# Sequence changes in a minibinder against pyridoxamine 5'-phosphate oxidase

Target, pyridoxamine 5'-phosphate oxidase from Actinomycetes: MDLDQARDVLRSQHRAVFSAMKSDGTPSMSPVLVALDDNGDVLVSTRATAYKTKQVQRDPRVWLCVLPDSFFGRWIQIAGTATVVPLPEAMDLLVAYYRTISGEHPDWNEYRASMEREQRVVLRIALTGAGPDRTG

Starting minibinder, 64 residues: MEFSELQLNKIWFVLVDKHEYIDDGVEGADEIGQDLLNKMLKAKTDEEFDKAYNEFKKRFGVSL

Predicted structure:
């Protein structure tokens, strides 16, 4: 599977498991929502204080398992390099992330206020690999 | 009931945020958060689903 095939899946499949490196060299795994941006990078919204944010700040290597639309459907694995984008720079990315996953927010002013209260950041992930050379 | 893709994304986001709030020690995230997630999963109408989702957002500040 090449990166363009992975990006095609990412345009419509947002539920994923995120993996990053813990300080002891073992992987962490946690559920996330993902959105593909216009540059072909993957965005994850999380909190500045989250373990995944701290893990990425220490070691930027990340992996995603993007889950299928159905329980037995197609899933893909991707590898990438993550950068933490904090507020205020993250705000436009957080708006784009929401719009991609959910469409227009009924009150963008409240959404922006919520992002600040929650100290949200964006993990911007540049893709470096997809799957093994087969689906499955 | 069958969930729309948007409803599935909301379920997944509540799961994500509930566990992050548990990790932060937010009171009620484990018990009340799980009860609200179960209400979303067991909803028979879109209104029941939205009520539980909105209650989670009001309680914990989820922003999706």

The site combines a nonpolar surface, including target Pro31, Val32, Leu33, Tyr98 and Ile101, with charged patches around target Arg15 and Asp69 and around target Arg47, Lys52, Glu118 and Arg120. The binder meets it with its first helix and C-terminal loop.

The effect of each change is inferred from modelling, so structures and outcomes alike are computed, not measured. Each candidate is made from, and compared with, the best design so far, called the incumbent.

## L64P

The predicted affinity conferred by L64P roughly equals that of the starting design. At the binder's C terminus, Leu64 rests against target Leu33, Tyr98 and Ile101. Proline keeps the Tyr98 and Ile101 contacts, suggesting that reaching Leu33 from here adds little. The starting design remains the incumbent.

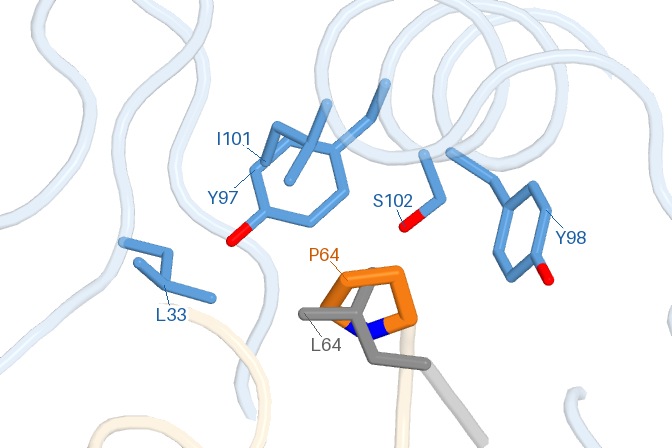
L64P beside target Leu33, Tyr98 and Ile101, with the old side chain gray, the new one orange and target residues blue. These views use one predicted model apiece and draw its polar contacts as dashes; the description keeps to bonds found in a majority of the models.

## E20Q + L64Y

Consider E20Q + L64Y, which tends to worsen predicted binding. In the incumbent, binder Glu20 hydrogen-bonds to target Thr46 and forms salt bridges with target Arg47 and Lys52. The candidate cannot be placed reliably, so its contacts are unknown. Neutral glutamine would forfeit the bridges, and tyrosine might crowd the leucine's niche, but these effects cannot be separated. Neither change is kept.

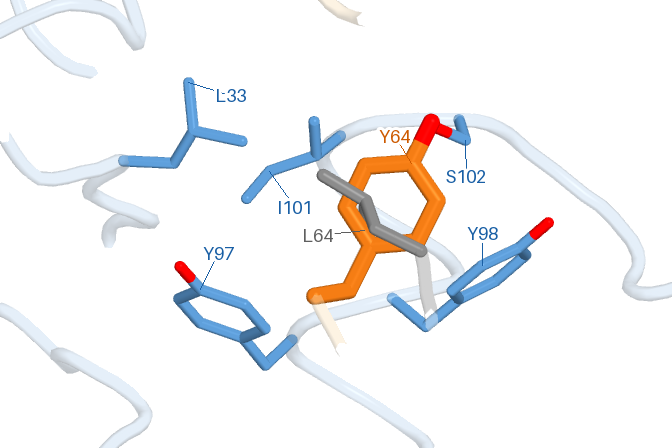
L64Y with target Leu33, Tyr97, Tyr98 and Ile101.

## E5K

After E5K, the binder is predicted to bind far more tightly. Binder Glu5, early in the first helix, pairs with target Arg15 but lies near the like charge of target Asp69. Lysine instead forms a salt bridge with Asp69 and a hydrogen bond to the backbone of target Ser12. Turning repulsion into attraction probably outweighs the packing lost at binder Leu6 and Asn9. This candidate becomes the incumbent.

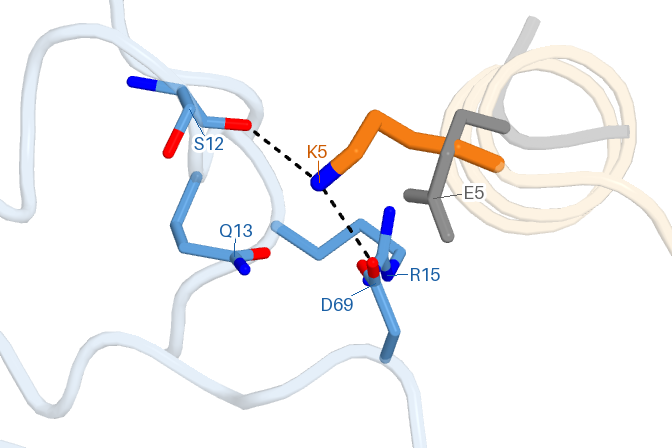
E5K with target Ser12, Arg15 and Asp69.

## N9M + D23M

The effect of N9M + D23M on modelled binding is strongly negative. Binder Asn9 hydrogen-bonds to target Arg15, while binder Asp23, farther along the helix, lies against target Tyr51. Methionine is a poor substitute for a hydrogen-bonding amide, but no dependable arrangement of the complex emerges, and either change could be responsible. Both are discarded.

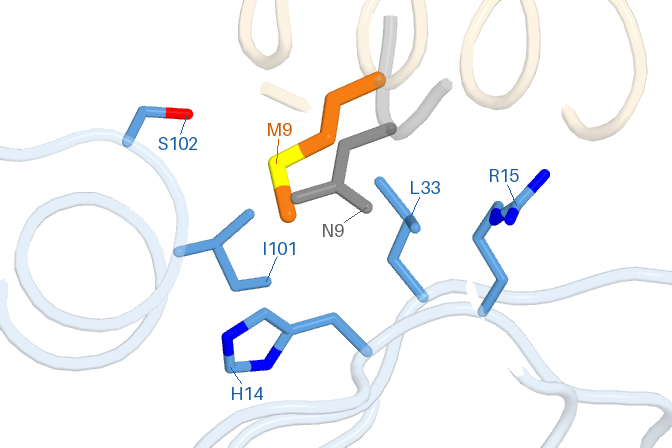
N9M with target Arg15, Leu33 and Ile101.

## L8Q

The predicted affinity conferred by L8Q trails far behind that of the incumbent, which is retained. Binder Leu8 lies against target Arg15 and Asp69. Glutamine trades that packing for a hydrogen bond to Arg15, while binder Asn9 loses its own bond to that arginine and binder Trp12 loses its hold on target Ala16. The new polar contact seems to come at the expense of its neighbours.

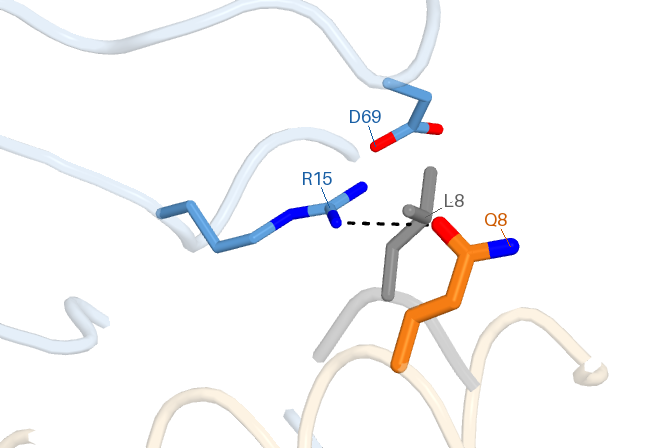
L8Q with target Arg15 and Asp69.

## K5Y

Consider K5Y, which is expected to worsen binding greatly. Like binder Lys5, tyrosine bonds to the backbone of target Ser12, and it adds a hydrogen bond and packing with target His14. It cannot form the salt bridge to target Asp69, however, and binder Trp12 loses contact with target Ala16. The aromatic ring apparently does not make up for these losses, and lysine stays.

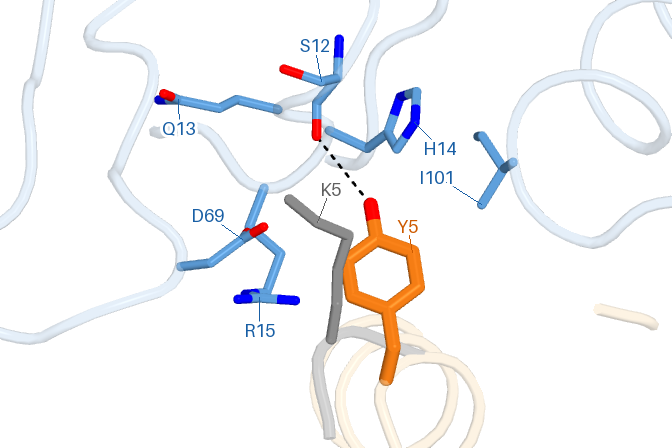
K5Y with target Ser12, His14 and Asp69.

## F13P

After F13P, the binder is predicted to bind more loosely. Proline still touches target Leu33, as binder Phe13 does, but contacts shift along the helix. Binder Asn9 and Trp12 gain packing, whereas binder Leu15, Val16 and Glu20 lose interactions with target Pro31, Val32 and Thr46, respectively. Proline lacks a backbone amide hydrogen and may distort the helix here. The change is dropped.

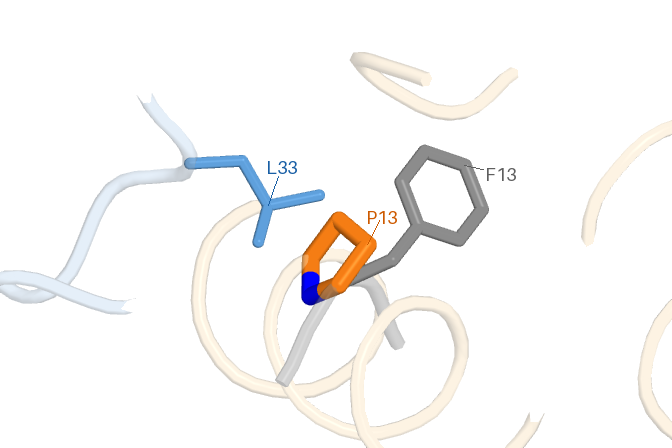
F13P with target Leu33.

## E20D + D24A

The computed effect of E20D + D24A on binding is negative. In the incumbent, binder Glu20 reaches target Thr46, Arg47, Lys52 and Arg120, of which the shorter aspartate retains only Lys52. Alanine also removes the salt bridge from binder Asp24 to target Arg47. Poorer pairing with this basic patch is the likely cause, although each change's share is unknown. The incumbent stands.

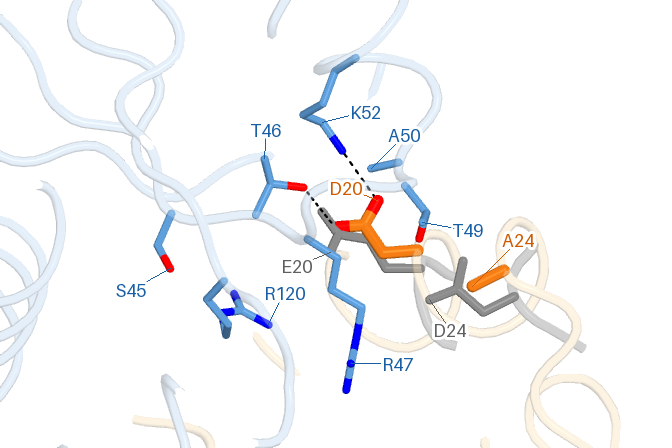
E20D + D24A with target Thr46, Arg47, Lys52 and Arg120.

## S63T

The modelled affinity conferred by S63T about matches that of the incumbent. Binder Ser63, in the terminal loop, only grazes target Tyr98, Tyr111 and Arg120. Threonine, with its extra methyl group, settles against target Met115 and Arg120. This packing brings no evident benefit, and serine is retained.

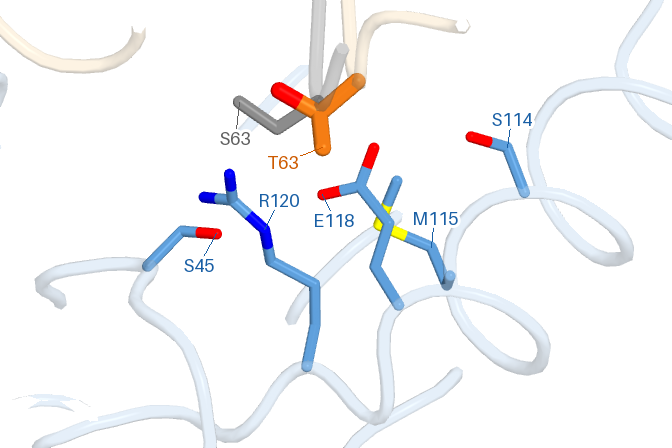
S63T with target Met115, Glu118 and Arg120.

## D17E

Consider D17E, which tends to improve predicted binding. Either acid at binder position 17 forms a salt bridge with target Arg120. Elsewhere, target Glu118 gains a hydrogen bond to the backbone of binder Ser63 and loses one to binder Tyr21. The longer glutamate may meet the arginine with better geometry, though the contacts alone do not establish this. D17E is carried forward.

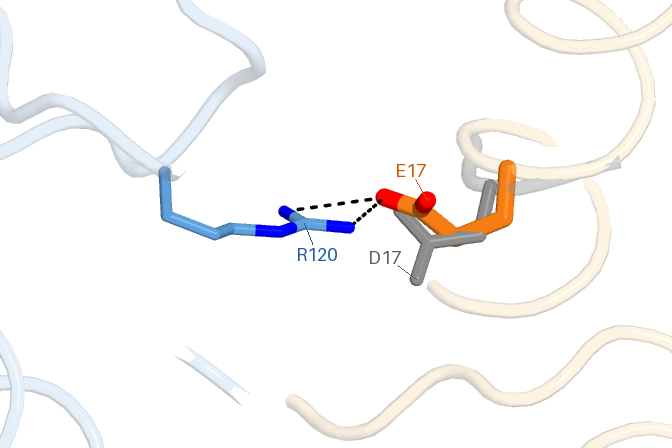
D17E with target Arg120.

## V16A + D24E

After V16A + D24E, the binder is expected to bind more tightly. Binder Val16 touches target Pro31 and Val32, whereas alanine here touches only Pro31. Binder Glu24 preserves the salt bridge to target Arg47. New packing joins binder Trp12, Tyr21 and Leu64 to target Val32, Arg47 and Leu33, respectively. The binder may sit more snugly, but neither change can be credited alone. Both enter the incumbent.

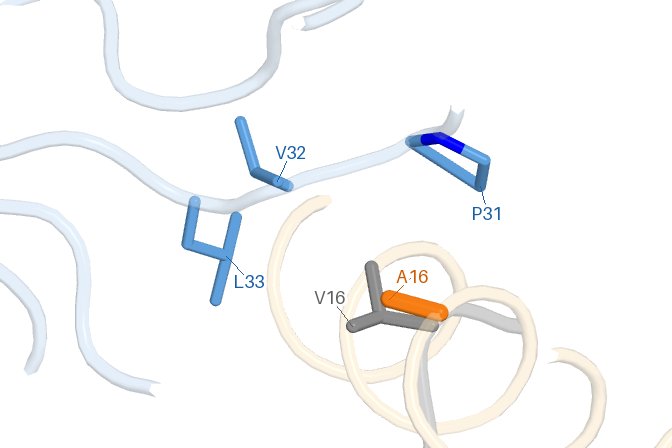
V16A with target Pro31, Val32 and Leu33.

## D23E + L64M

The effect of D23E + L64M on predicted binding is essentially neutral. Binder residue 23 lies against target Tyr51 as either acid. Methionine keeps binder Leu64's contacts with target Leu33 and Tyr98 but not those with Tyr97 and Ile101, while binder His19 gains packing against target Ser30 and Pro31. These differences may be minor or may cancel, and the incumbent is unchanged.

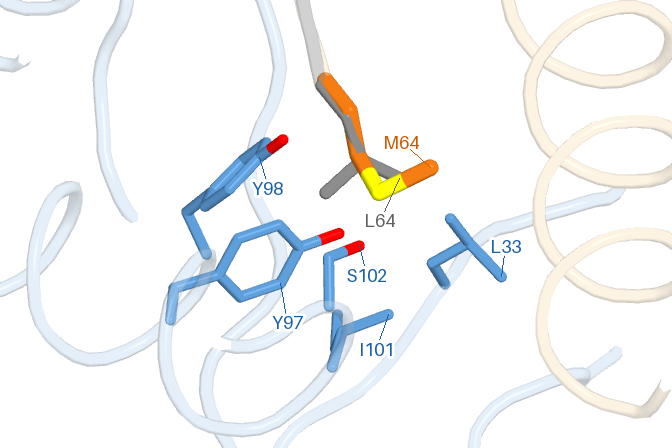
L64M with target Leu33, Tyr97, Tyr98 and Ile101.

## L15P + Y21L

The predicted affinity conferred by L15P + Y21L exceeds that of the incumbent, and both changes are adopted. Binder Pro15 keeps the leucine's contact with target Pro31, while binder Leu21 only brushes target Arg47, against which the tyrosine rests. Arg47 gains a salt bridge to binder Glu17 and loses that to binder Glu24, and binder Asn9 and His19 gain packing. This rearrangement may underlie the gain, although the changes are not tested separately. Proline is evidently tolerated at this helical position.

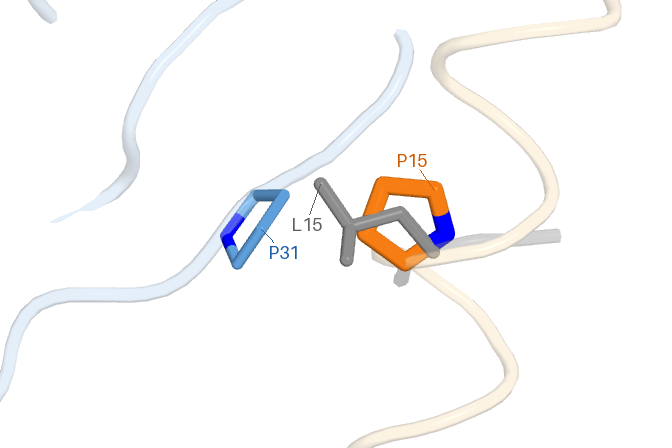
L15P with target Pro31.

## F13N + D23T

Consider F13N + D23T, which sharply worsens modelled binding. In the incumbent, binder Phe13 covers target Leu33 and binder Asp23 meets target Tyr51; the candidate's placement is too uncertain to assign contacts. Asparagine would remove nonpolar surface, and branched threonine may suit the helix poorly, so either could contribute. Neither is kept.

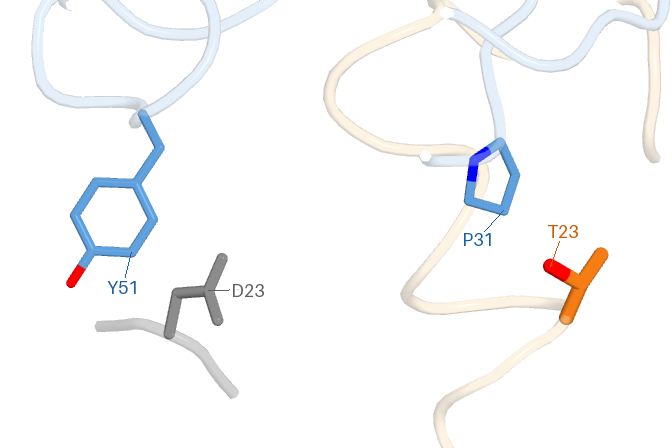
D23T laid onto the incumbent's pose, with target Pro31 and Tyr51.

## D30K + S63T

After D30K + S63T, the binder is predicted to bind far more loosely. Binder position 30, in the second helix, makes no lasting target contact with either side chain. Binder Thr63 loses the serine's hydrogen bonds to target Ser114 and Arg120 but meets target Tyr111 and Met115, and binder Leu8 loses its packing. The earlier neutrality of S63T casts suspicion on the charge reversal, but the background differs and the contacts give no clear explanation. The incumbent stands.

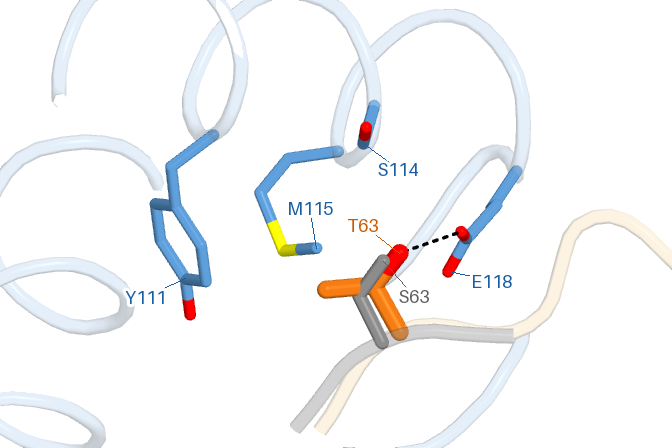
S63T with target Tyr111, Ser114, Met115 and Glu118.

## N9H + V62L

The computed effect of N9H + V62L on binding is strongly negative. Histidine lies against target His14, Arg15, Leu33 and Ile101 but lacks binder Asn9's hydrogen bond to Arg15, and binder Leu8 loses contact with target Arg15 and Asp69. Binder residue 62, in the terminal loop, remains peripheral. Disruption around Arg15 is a plausible cause, though V62L cannot be excluded. Both changes are dropped.

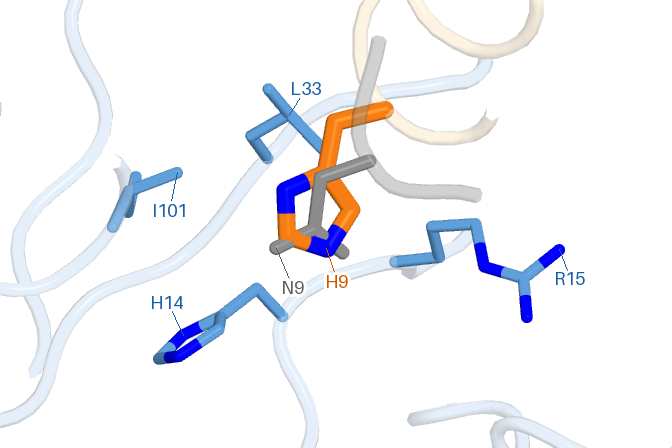
N9H with target His14, Arg15, Leu33 and Ile101.

## A16V

The expected affinity conferred by A16V is about equal to that of the incumbent, so alanine stays. In this background, either residue at binder position 16 touches target Pro31 and Val32, and the loss of a hydrogen bond from binder Ser63 to target Glu118 has little apparent cost. The reversion hints that D24E drove the earlier joint gain, although neighbouring residues have since changed.

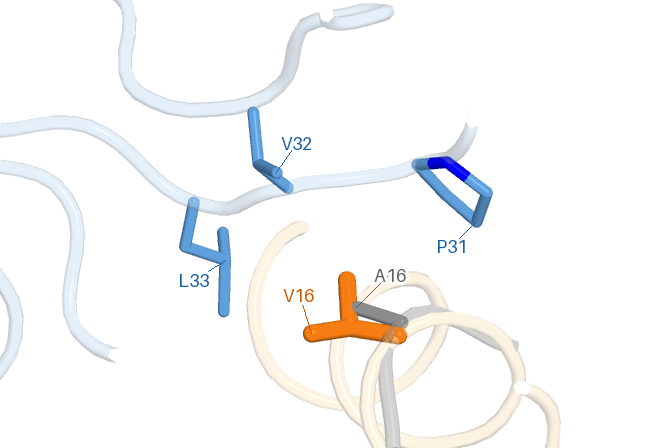
A16V with target Pro31, Val32 and Leu33.

## K5R

Consider K5R, which tends to weaken predicted binding. Arginine preserves binder Lys5's salt bridge to target Asp69 but loses the hydrogen bond to the backbone of target Ser12. New contacts at binder Glu20, Glu24 and Leu64 do not appear to compensate. Of the residues tried here, only lysine combines the bridge with the backbone bond, which may explain its advantage. It is retained.

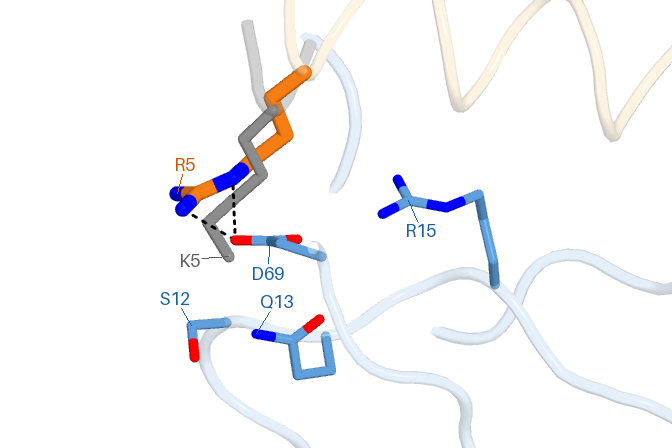
K5R with target Ser12, Arg15 and Asp69.

## L21D

After L21D, the binder is expected to bind much more loosely. Binder Leu21 makes only glancing contact with target Arg47, and the candidate has no trustworthy bound arrangement, so contacts do not explain the result. Aspartate may destabilize a helix already carrying binder Glu17, Glu20 and Glu24, or be repelled by target Glu118. The change is discarded.

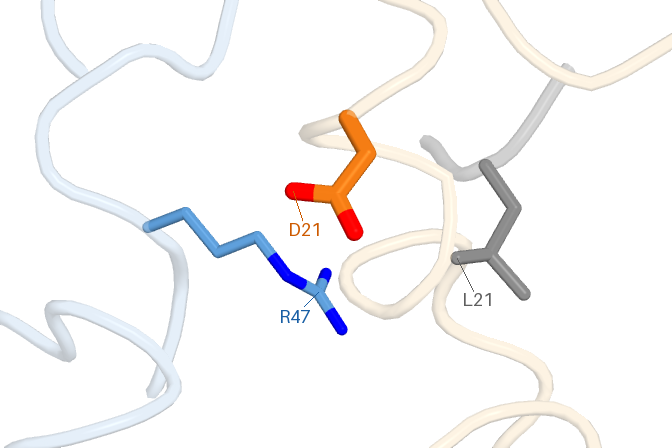
L21D laid onto the incumbent's pose, with target Arg47.

## E5K + L15P + V16A + D17E + Y21L + D24E

The best design overall carries these six changes. Its interface is modelled with confidence, and its predicted binding is far better than that of the starting design.

Final sequence: MEFSKLQLNKIWFVPAEKHELIDEGVEGADEIGQDLLNKMLKAKTDEEFDKAYNEFKKRFGVSL

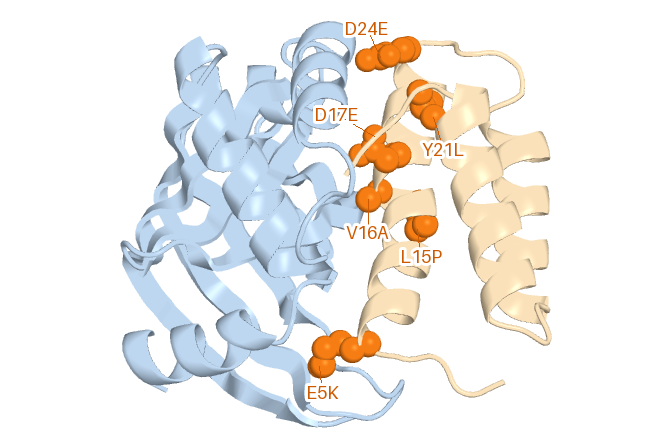
The whole final complex, with the target pale blue, the binder pale orange and side chains that differ from the start as orange spheres.

The predictions favor a helix with a nonpolar centre and complementary charges on either side. Binder Trp12, never varied, sits among target Arg15, Pro31, Leu33 and Leu67 and hydrogen-bonds to the backbone of target Ala16 and Val32. Beside it, binder Phe13 covers target Leu33, and binder position 16 accepts alanine or valine. Toward the N terminus, the favored binder residues are Lys5 for target Asp69 and Ser12, with nonpolar Leu8 and hydrogen-bonding Asn9 for target Arg15.

Farther along, the predictions favor glutamates at binder positions 17 and 20, facing target Arg47, Lys52 and Arg120. Binder Glu24 ends up hydrogen-bonded to target Thr49, although the evidence for positions 20 and 24 comes only from paired changes. The binder's tail appears more permissive, accepting proline at position 64, or methionine there alongside D23E.

The predictions disfavor glutamate, tyrosine or arginine at binder position 5, glutamine at 8, proline at 13 and aspartate at 21. Paired changes also caution against bulkier residues at 9 and a shorter or uncharged side chain at 20. Added contacts are no assurance of better predicted binding, particularly when those around target Arg15 and Asp69 are lost in exchange.